Engineer: The target is ribosomal protein uL23 from the Bacteroidota/Chlorobiota group: MSKRVLIRPYVTEKTTQQMQEGKYSFMCGLDATKTEIRRAVEHRYDGVEVEDVRTQVVPGKRRRQFRDGNMIEGRTSGFKKAIVDLDPDGEQIDFFEGI

The starting binder is a nanobody, numbered sequentially along its chain: QVQLQESGGGLVQAGGSLRLSCAASGRTDSIFTMGWFRQAPGKEREFVTAILRIGGRTNYADSVKGRFTISRDNAKNTAYLQMNSLKPEDTAVYYCAGVATTGPPGGVEEHYWGQGTQVTVSS

Backbone model:
């Protein structure tokens, strides 16, 4: 089973504003490289040309549970956030691809 | 949850115009793209146009460029499709579509669909 490079779009009010500038954010697997992210975006969205990829690791959150009289502490999995710059004169992403 | 409701479909002569509306209700602040698809009998659903909530960037299928215009009234949570110079090949059920996210940043992208409105263009 291949690793998951692109998980889903990372959408906030700020990232929605950035889409006007051809900048698109994604939640990616922690082990995804910039090269893999570029390839995955260009494969998933026909006609786009990726000019740049920037990444940031978002760490997991602490999760506490009380079990059998003991406090058990763990962490959720983190993810990698990618900001992908497309050619502003080229095809853009509208997120209706594949439907 | 988001609900989408189309209106404005009908029968029109070739060369005529129609204006479709799509009203969104529910958690409308989570919608970041609205658009229109259409499906003619025996064909697969095809993209027509989309508009971003912020900034209003639009995208059109080549077959409708110059004839169709999408707009949005954010105060009413409503998208409009102005269809001019209609042709018989524009005959289809038109579906409003929306893309929204639920939950925190990086949450699940969800697609919402209206029930569709019939547009029929006669010769």
């Amino acid at each position: 089973m291949s690793k998951r490079v692109l998980i889903r779009p990372y959408v906030t009010e700020k990232t929605t504003q950035q889409m006007q500038e051809g900048k698109y954010s994604f939640m990616c697997g922690l082990d995804a490289t910039k090269t893999e992210i570029r390839r995955a975006v260009e494969h998933r969205y026909d006609g786009v040309e990726v000019e740049d990829v920037r990444t940031q690791v978002v760490p997991g959150k602490r999760r506490r549970q009380f079990r059998d009289g003991n406090m058990i502490e763990g962490r959720t999995s983190g993810f990698k956030k990618a900001i992908v710059d497309l050619d502003p004169d080229g095809e853009q992403i509208d997120f209706f691809e594949g439907i | 949850q988001v609900q989408l409701q189309e209106s404005g479909g009908g029968l029109v002569q070739a060369g005529g115009s129609l204006r479709l509306s799509c009203a969104a209700s529910g958690r409308t602040d989570s919608i970041f793209t609205m658009g229109w698809f259409r499906q003619a009998p025996g064909k697969e659903r095809e993209f027509v146009t989309a508009i971003l909530r912020i900034g209003g960037r639009t995208n059109y299928a080549d077959s409708v460029k110059g004839r169709f215009t999408i707009s949005r009234d954010n105060a009413k949570n409503t998208a409009y499709l102005q269809m001019n110079s209609l042709k018989p090949e524009d005959t289809a059920v038109y579906y409003c579509a929306g893309v929204a996210t639920t939950g925190p940043p990086g949450g699940v992208e969800e697609h919402y669909w209206g029930q569709g409105t019939q547009v029929t263009v006669s010769s």

Where do they meet?

Analyst: At the target's Arg8 to Thr12 stretch, the helix bearing Glu13 and Met19, nearby Tyr24, and a loop presenting Asp94, Phe95, Phe96 and Ile99. All structures and outcomes here are computed predictions, not measurements.

Engineer: Binder Thr33 touches target Phe96, and binder Arg53 forms a salt bridge with target Glu13. Does the Thr33Arg, Arg53Tyr variant hold on more tightly?

Analyst: Seemingly not; its predicted grip loosens, and no reliable pose emerges. Losing the salt bridge or crowding Phe96 with a charge could be responsible.

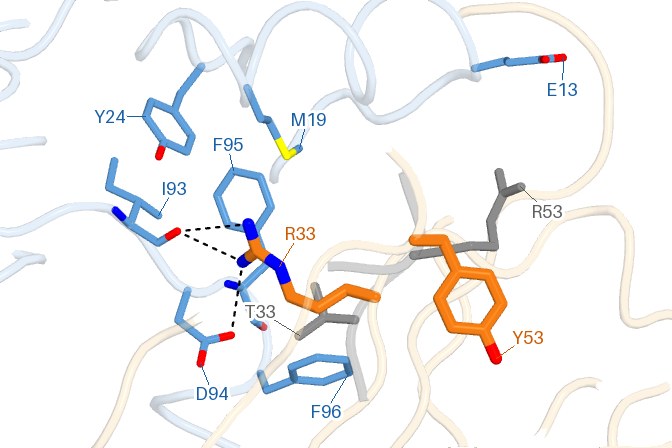
Thr33Arg and Arg53Tyr near target Glu13 and Phe96, with old side chains gray, new ones orange and target residues blue. Dashes in these pictures mark polar contacts in a single prediction; the text goes by what most predictions agree on, which may be fewer bonds.

Engineer: In CDR3, Gly106 hydrogen-bonds through its backbone to target Arg8. How does Gly106Met affect recognition?

Analyst: Predicted recognition improves, so it is kept. That bond persists, and binder Arg57 and Thr101 gain bonds to the target backbone, though some packing elsewhere goes. Methionine may restrain the loop more than flexible glycine does.

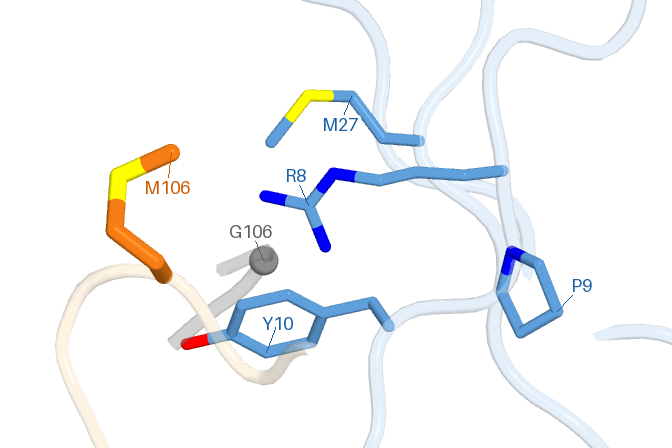
Gly106Met near target Arg8, Tyr10 and Met27.

Engineer: Binder Thr33 rests on target Phe96, and binder Ile54 on target Gln17. Does Thr33Gln with Ile54Ala favour or disfavour binding?

Analyst: The pair is predicted to disfavour binding relative to the best design so far, leaving the pose uncertain. Alanine may sacrifice helix packing, but neither mutation is isolated.

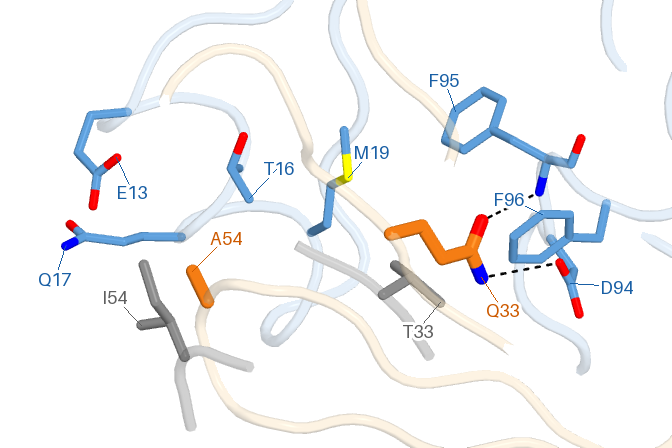
Thr33Gln and Ile54Ala near target Gln17 and Phe96.

Engineer: Binder Gly35 grazes target Phe96, while binder Gly56 has no lasting contact. Do Gly35Ile and Gly56Ser tighten the hold?

Analyst: Seemingly not; the modelled grip loosens greatly, without a dependable pose. Isoleucine may not fit beside Phe96, or CDR2 may need glycine's flexibility.

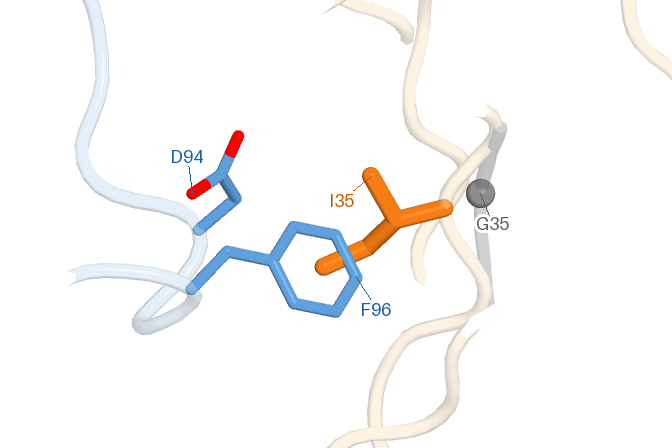
Gly35Ile laid onto the earlier pose, near target Asp94 and Phe96.

Engineer: Leu52 in CDR2 lies against target Met19. What does Leu52Ala do to recognition?

Analyst: Predicted recognition suffers badly, and the binder cannot be placed confidently. Alanine is probably too short to preserve that hydrophobic contact.

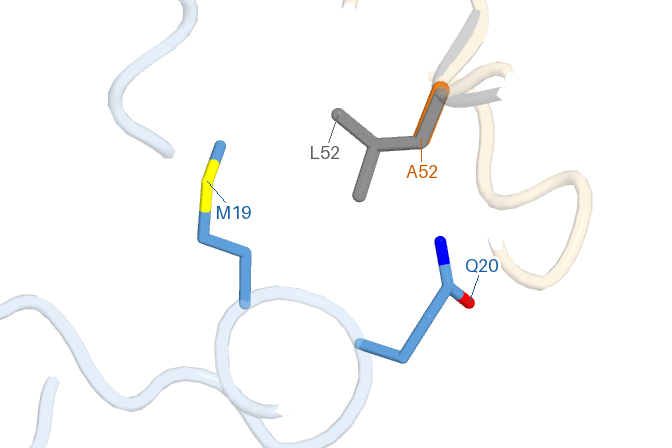
Leu52Ala laid onto the earlier pose, near target Met19 and Gln20.

Engineer: Binder Met34 only brushes target Phe96. Does Met34Leu favour binding alongside Leu52Gly, which removes the side chain touching target Met19?

Analyst: Together they strongly disfavour predicted binding, with no settled pose. Losing Leu52 could suffice, given the alanine result, so the effect of Met34Leu is unclear.

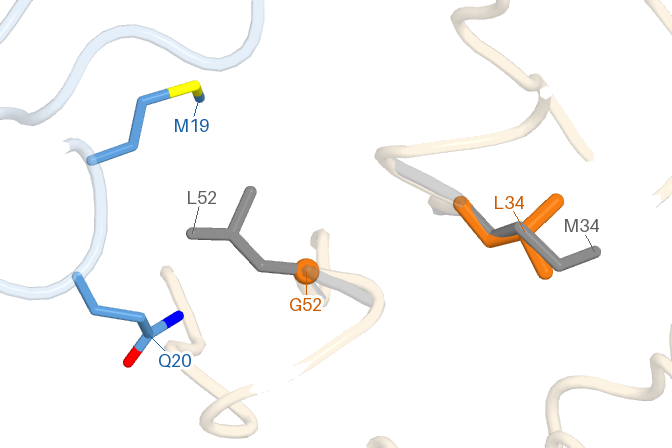
Met34Leu and Leu52Gly laid onto the earlier pose, with target Met19 and Gln20.

Engineer: In the best design so far, Asn59 of CDR2 lightly contacts target Glu91 and Asp94. Does Asn59Met grip more tightly?

Analyst: Seemingly not; its computed grip loosens. Methionine lies against Asp94, and binder Glu109 leaves target Phe95. A polar amide probably suits the carboxylate better.

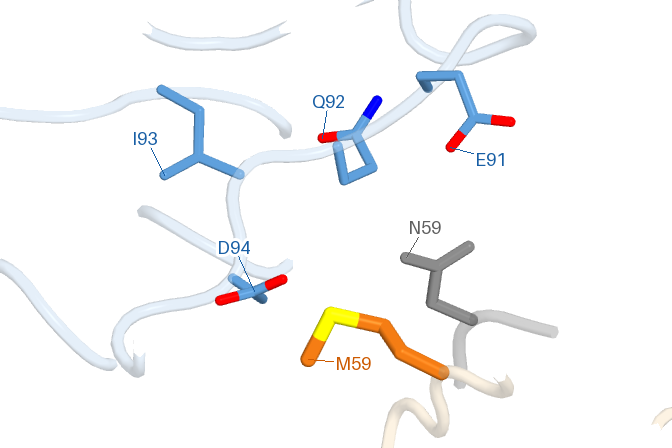
Asn59Met near target Glu91 and Asp94.

Engineer: Binder Thr33 touches target Phe96; binder His111 bonds to the target's Phe95 backbone and touches its Ile99. How do Thr33Gln and His111Tyr affect recognition?

Analyst: Predicted recognition improves, and both are carried forward. Gln33 keeps the Phe96 contact and hydrogen-bonds to target Asp94 and the Phe95 backbone. Tyr111 retains histidine's contacts while also packing against Phe95 and Phe96. Longer polar reach and a larger ring could each contribute. Glutamine's fit here suggests that Ile54Ala caused the earlier setback, though its partner mutation differs.

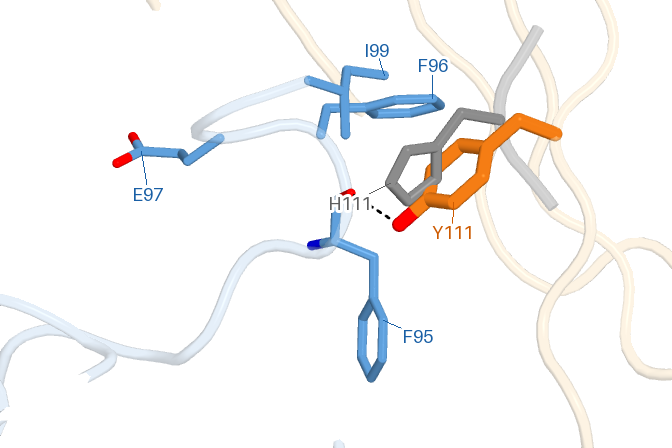
His111Tyr near target Phe95, Phe96 and Ile99.

Engineer: With binder Gln33 now engaging target Asp94, Phe95 and Phe96, does Gln33Tyr favour or disfavour binding?

Analyst: It disfavours binding in the prediction. Tyrosine bonds to Asp94 and packs against the phenylalanines, but the Phe95 backbone bond disappears, as does binder Asn59's bond to Asp94. Extra aromatic surface apparently cannot replace that network.

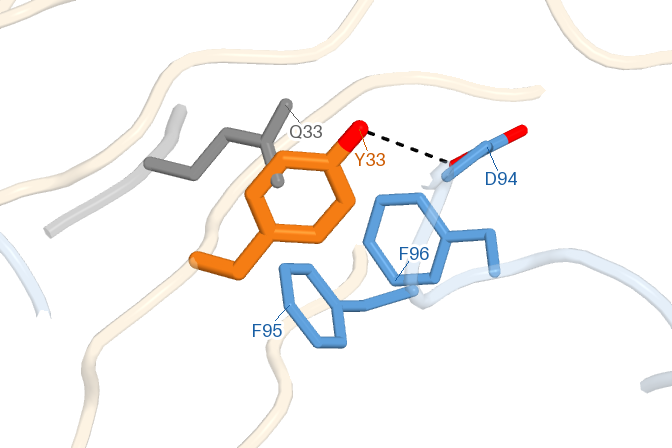
Gln33Tyr near target Asp94, Phe95 and Phe96.

Engineer: Binder Arg57 hydrogen-bonds to the target's Tyr24 and its Met19 and Ile93 backbones, and touches its Gln92. Does Arg57Asn tighten the hold when Gln33Arg also replaces the glutamine bonded to target Asp94 and Phe95?

Analyst: Seemingly not; the predicted grip loosens sharply, with no trustworthy pose. Asparagine probably cannot span helix and loop, and arginine may crowd position 33.

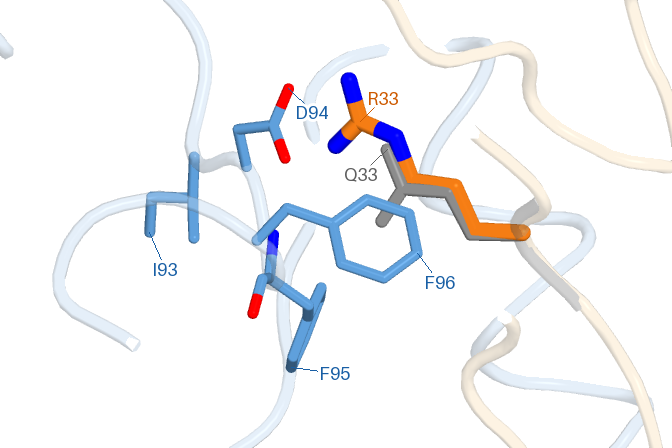
Gln33Arg laid onto the earlier pose, near target Asp94, Phe95 and Phe96.

Engineer: Arg57His changes that same bridging residue, and Glu109Asp shortens a CDR3 side chain touching target Pro9. What happens to recognition?

Analyst: Modelled recognition suffers greatly, and the placement is unresolved. Both mutations reduce reach, which may matter at either position.

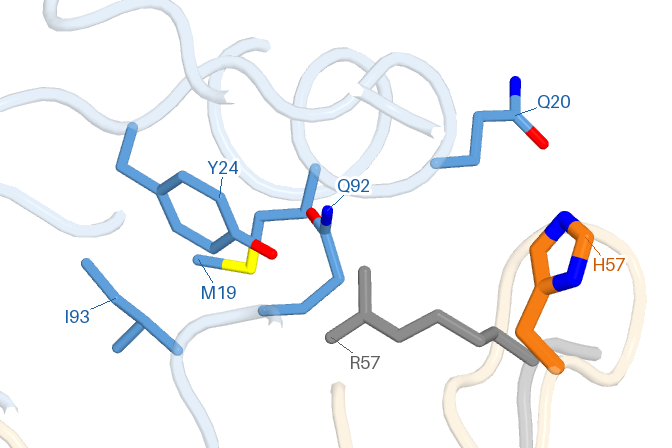
Arg57His laid onto the earlier pose, near target Met19, Tyr24 and Ile93.

Engineer: Binder Arg57 links the target's helix and loop, while binder Tyr111 bonds to and covers that loop. Does Arg57Phe with Tyr111Phe favour binding?

Analyst: It strongly disfavours predicted binding. Phe57 still touches target Gln92, and Phe111 keeps tyrosine's packing, but neither hydrogen-bonds. Packing alone seems insufficient at one or both positions.

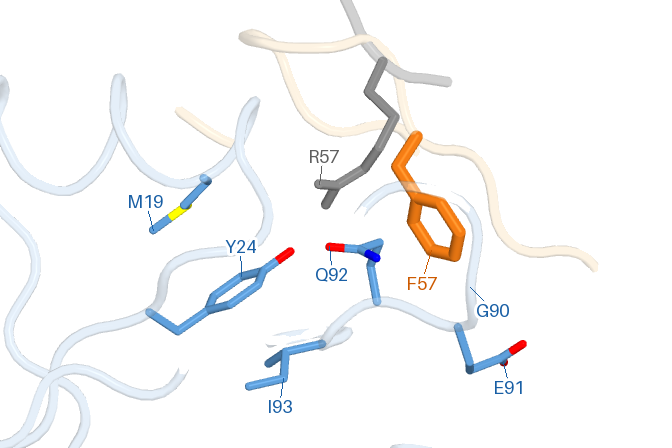
Arg57Phe near target Met19, Tyr24 and Gln92.

Engineer: In CDR3, Pro104 rests on target Thr12, and binder Val108 skims target Arg8 and Val11. Does the Pro104Leu, Val108Gly variant hold on more tightly?

Analyst: Seemingly yes, by prediction, and it becomes the best design so far. Leu104 makes no persistent contact, but Gly108 forms a backbone-to-backbone hydrogen bond with Val11. Binder Met106 reaches target Phe79, and binder Glu109 meets Val11, although binder Thr101 loses its bond there. Glycine may let the loop approach more closely, but this trial cannot apportion credit.

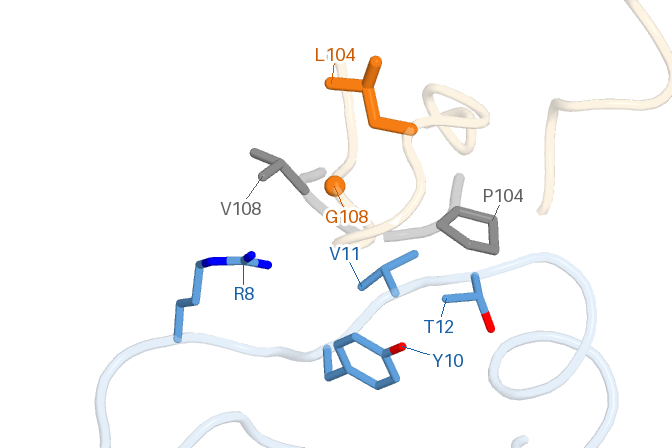
Pro104Leu and Val108Gly near target Arg8, Val11 and Thr12.

Engineer: Binder Pro105 grazes target Tyr10, and binder Tyr111 bonds to the target's Phe95 backbone. How do Pro105Val and Tyr111Trp affect recognition?

Analyst: Predicted recognition suffers badly. Val105 gains a backbone bond to Tyr10 and Trp111 keeps the packing, but both Trp111 and binder Gln33 lack the bond to Phe95. The bulkier ring may disturb that network, or losing proline may slacken CDR3.

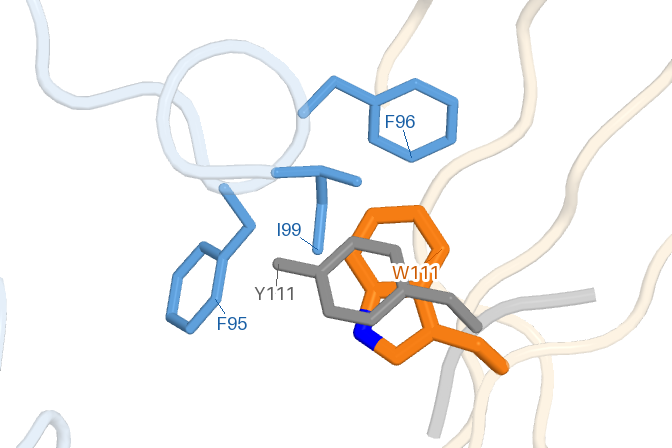
Tyr111Trp near target Phe95, Phe96 and Ile99.

Engineer: Binder Thr101 sits against target Thr12 and Glu13, hydrogen-bonding to the latter. Does Thr101Ser favour or disfavour binding?

Analyst: It strongly disfavours computed binding. Serine touches target Val11 instead, while binder Gly108 and Glu109 lose their contacts with that residue. Threonine's methyl group probably helps position both its hydroxyl and the surrounding loop.

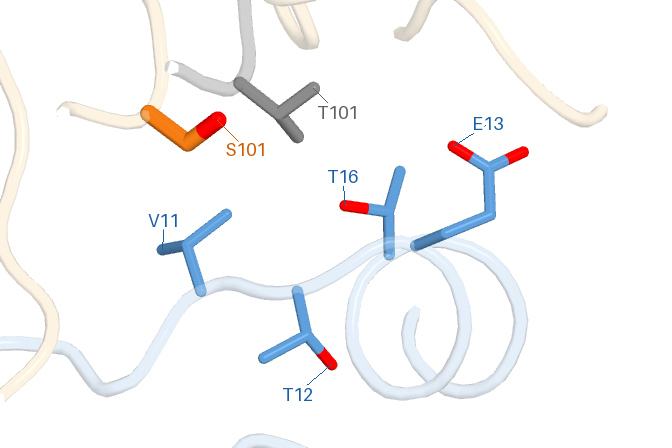
Thr101Ser near target Val11, Thr12 and Glu13.

Engineer: Binder Val99 packs against target Phe96, which binder Gly35 scarcely reaches. Do Gly35Trp and Val99Glu tighten the hold?

Analyst: Seemingly not; the predicted grip loosens drastically, and no convincing pose appears. Tryptophan may take the space Phe96 needs, while glutamate would put a charge against its nonpolar ring.

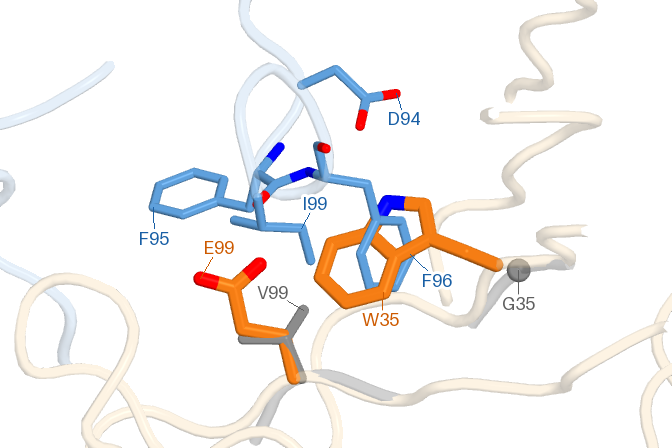
Gly35Trp and Val99Glu laid onto the earlier pose, near target Phe95 and Phe96.

Engineer: Which design is best overall?

Analyst: The one carrying Thr33Gln, Pro104Leu, Gly106Met, Val108Gly and His111Tyr. It is predicted to bind far better than the start, with a confidently modelled interface.

Its sequence is: QVQLQESGGGLVQAGGSLRLSCAASGRTDSIFQMGWFRQAPGKEREFVTAILRIGGRTNYADSVKGRFTISRDNAKNTAYLQMNSLKPEDTAVYYCAGVATTGLPMGGEEYYWGQGTQVTVSS

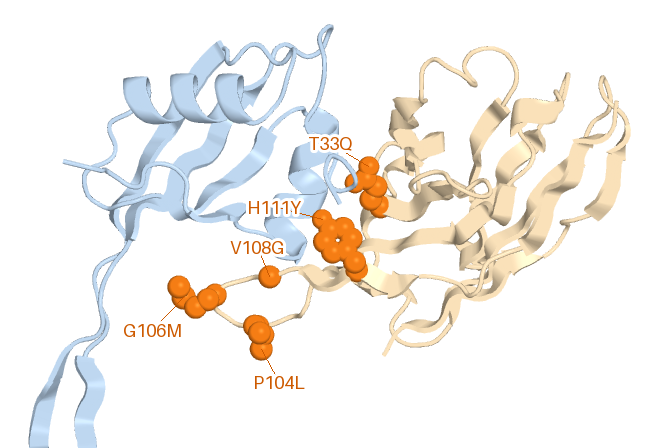
The final complex, with the target pale blue, the binder pale orange and side chains that differ from the start as orange spheres.

Engineer: What does this target want from a binder?

Analyst: The predictions favour a hydrophobic cradle for target Phe96, built from binder Phe37, Phe47, Ala50, Ala97 and Val99. Around it, binder Gln33 and Tyr111 combine packing with hydrogen bonds to the target's Phe95 backbone, and binder Asn59 offers target Asp94 a polar partner.

At the helix, they favour hydrophobic binder Leu52 against target Met19, with the long, hydrogen-bonding binder Arg57 reaching target Tyr24. In CDR3, they favour branched Thr101 against target Thr12 and Glu13, and a loop whose Met106 and Gly108 backbones bond to target Arg8 and Val11.

They argue against shrinking binder Leu52 or Thr101, and against trading hydrogen bonds for aromatic bulk. Replacing binder Arg57, enlarging binder Gly35 or placing charge beside target Phe96 also looks unfavourable, though that evidence comes only from paired mutations.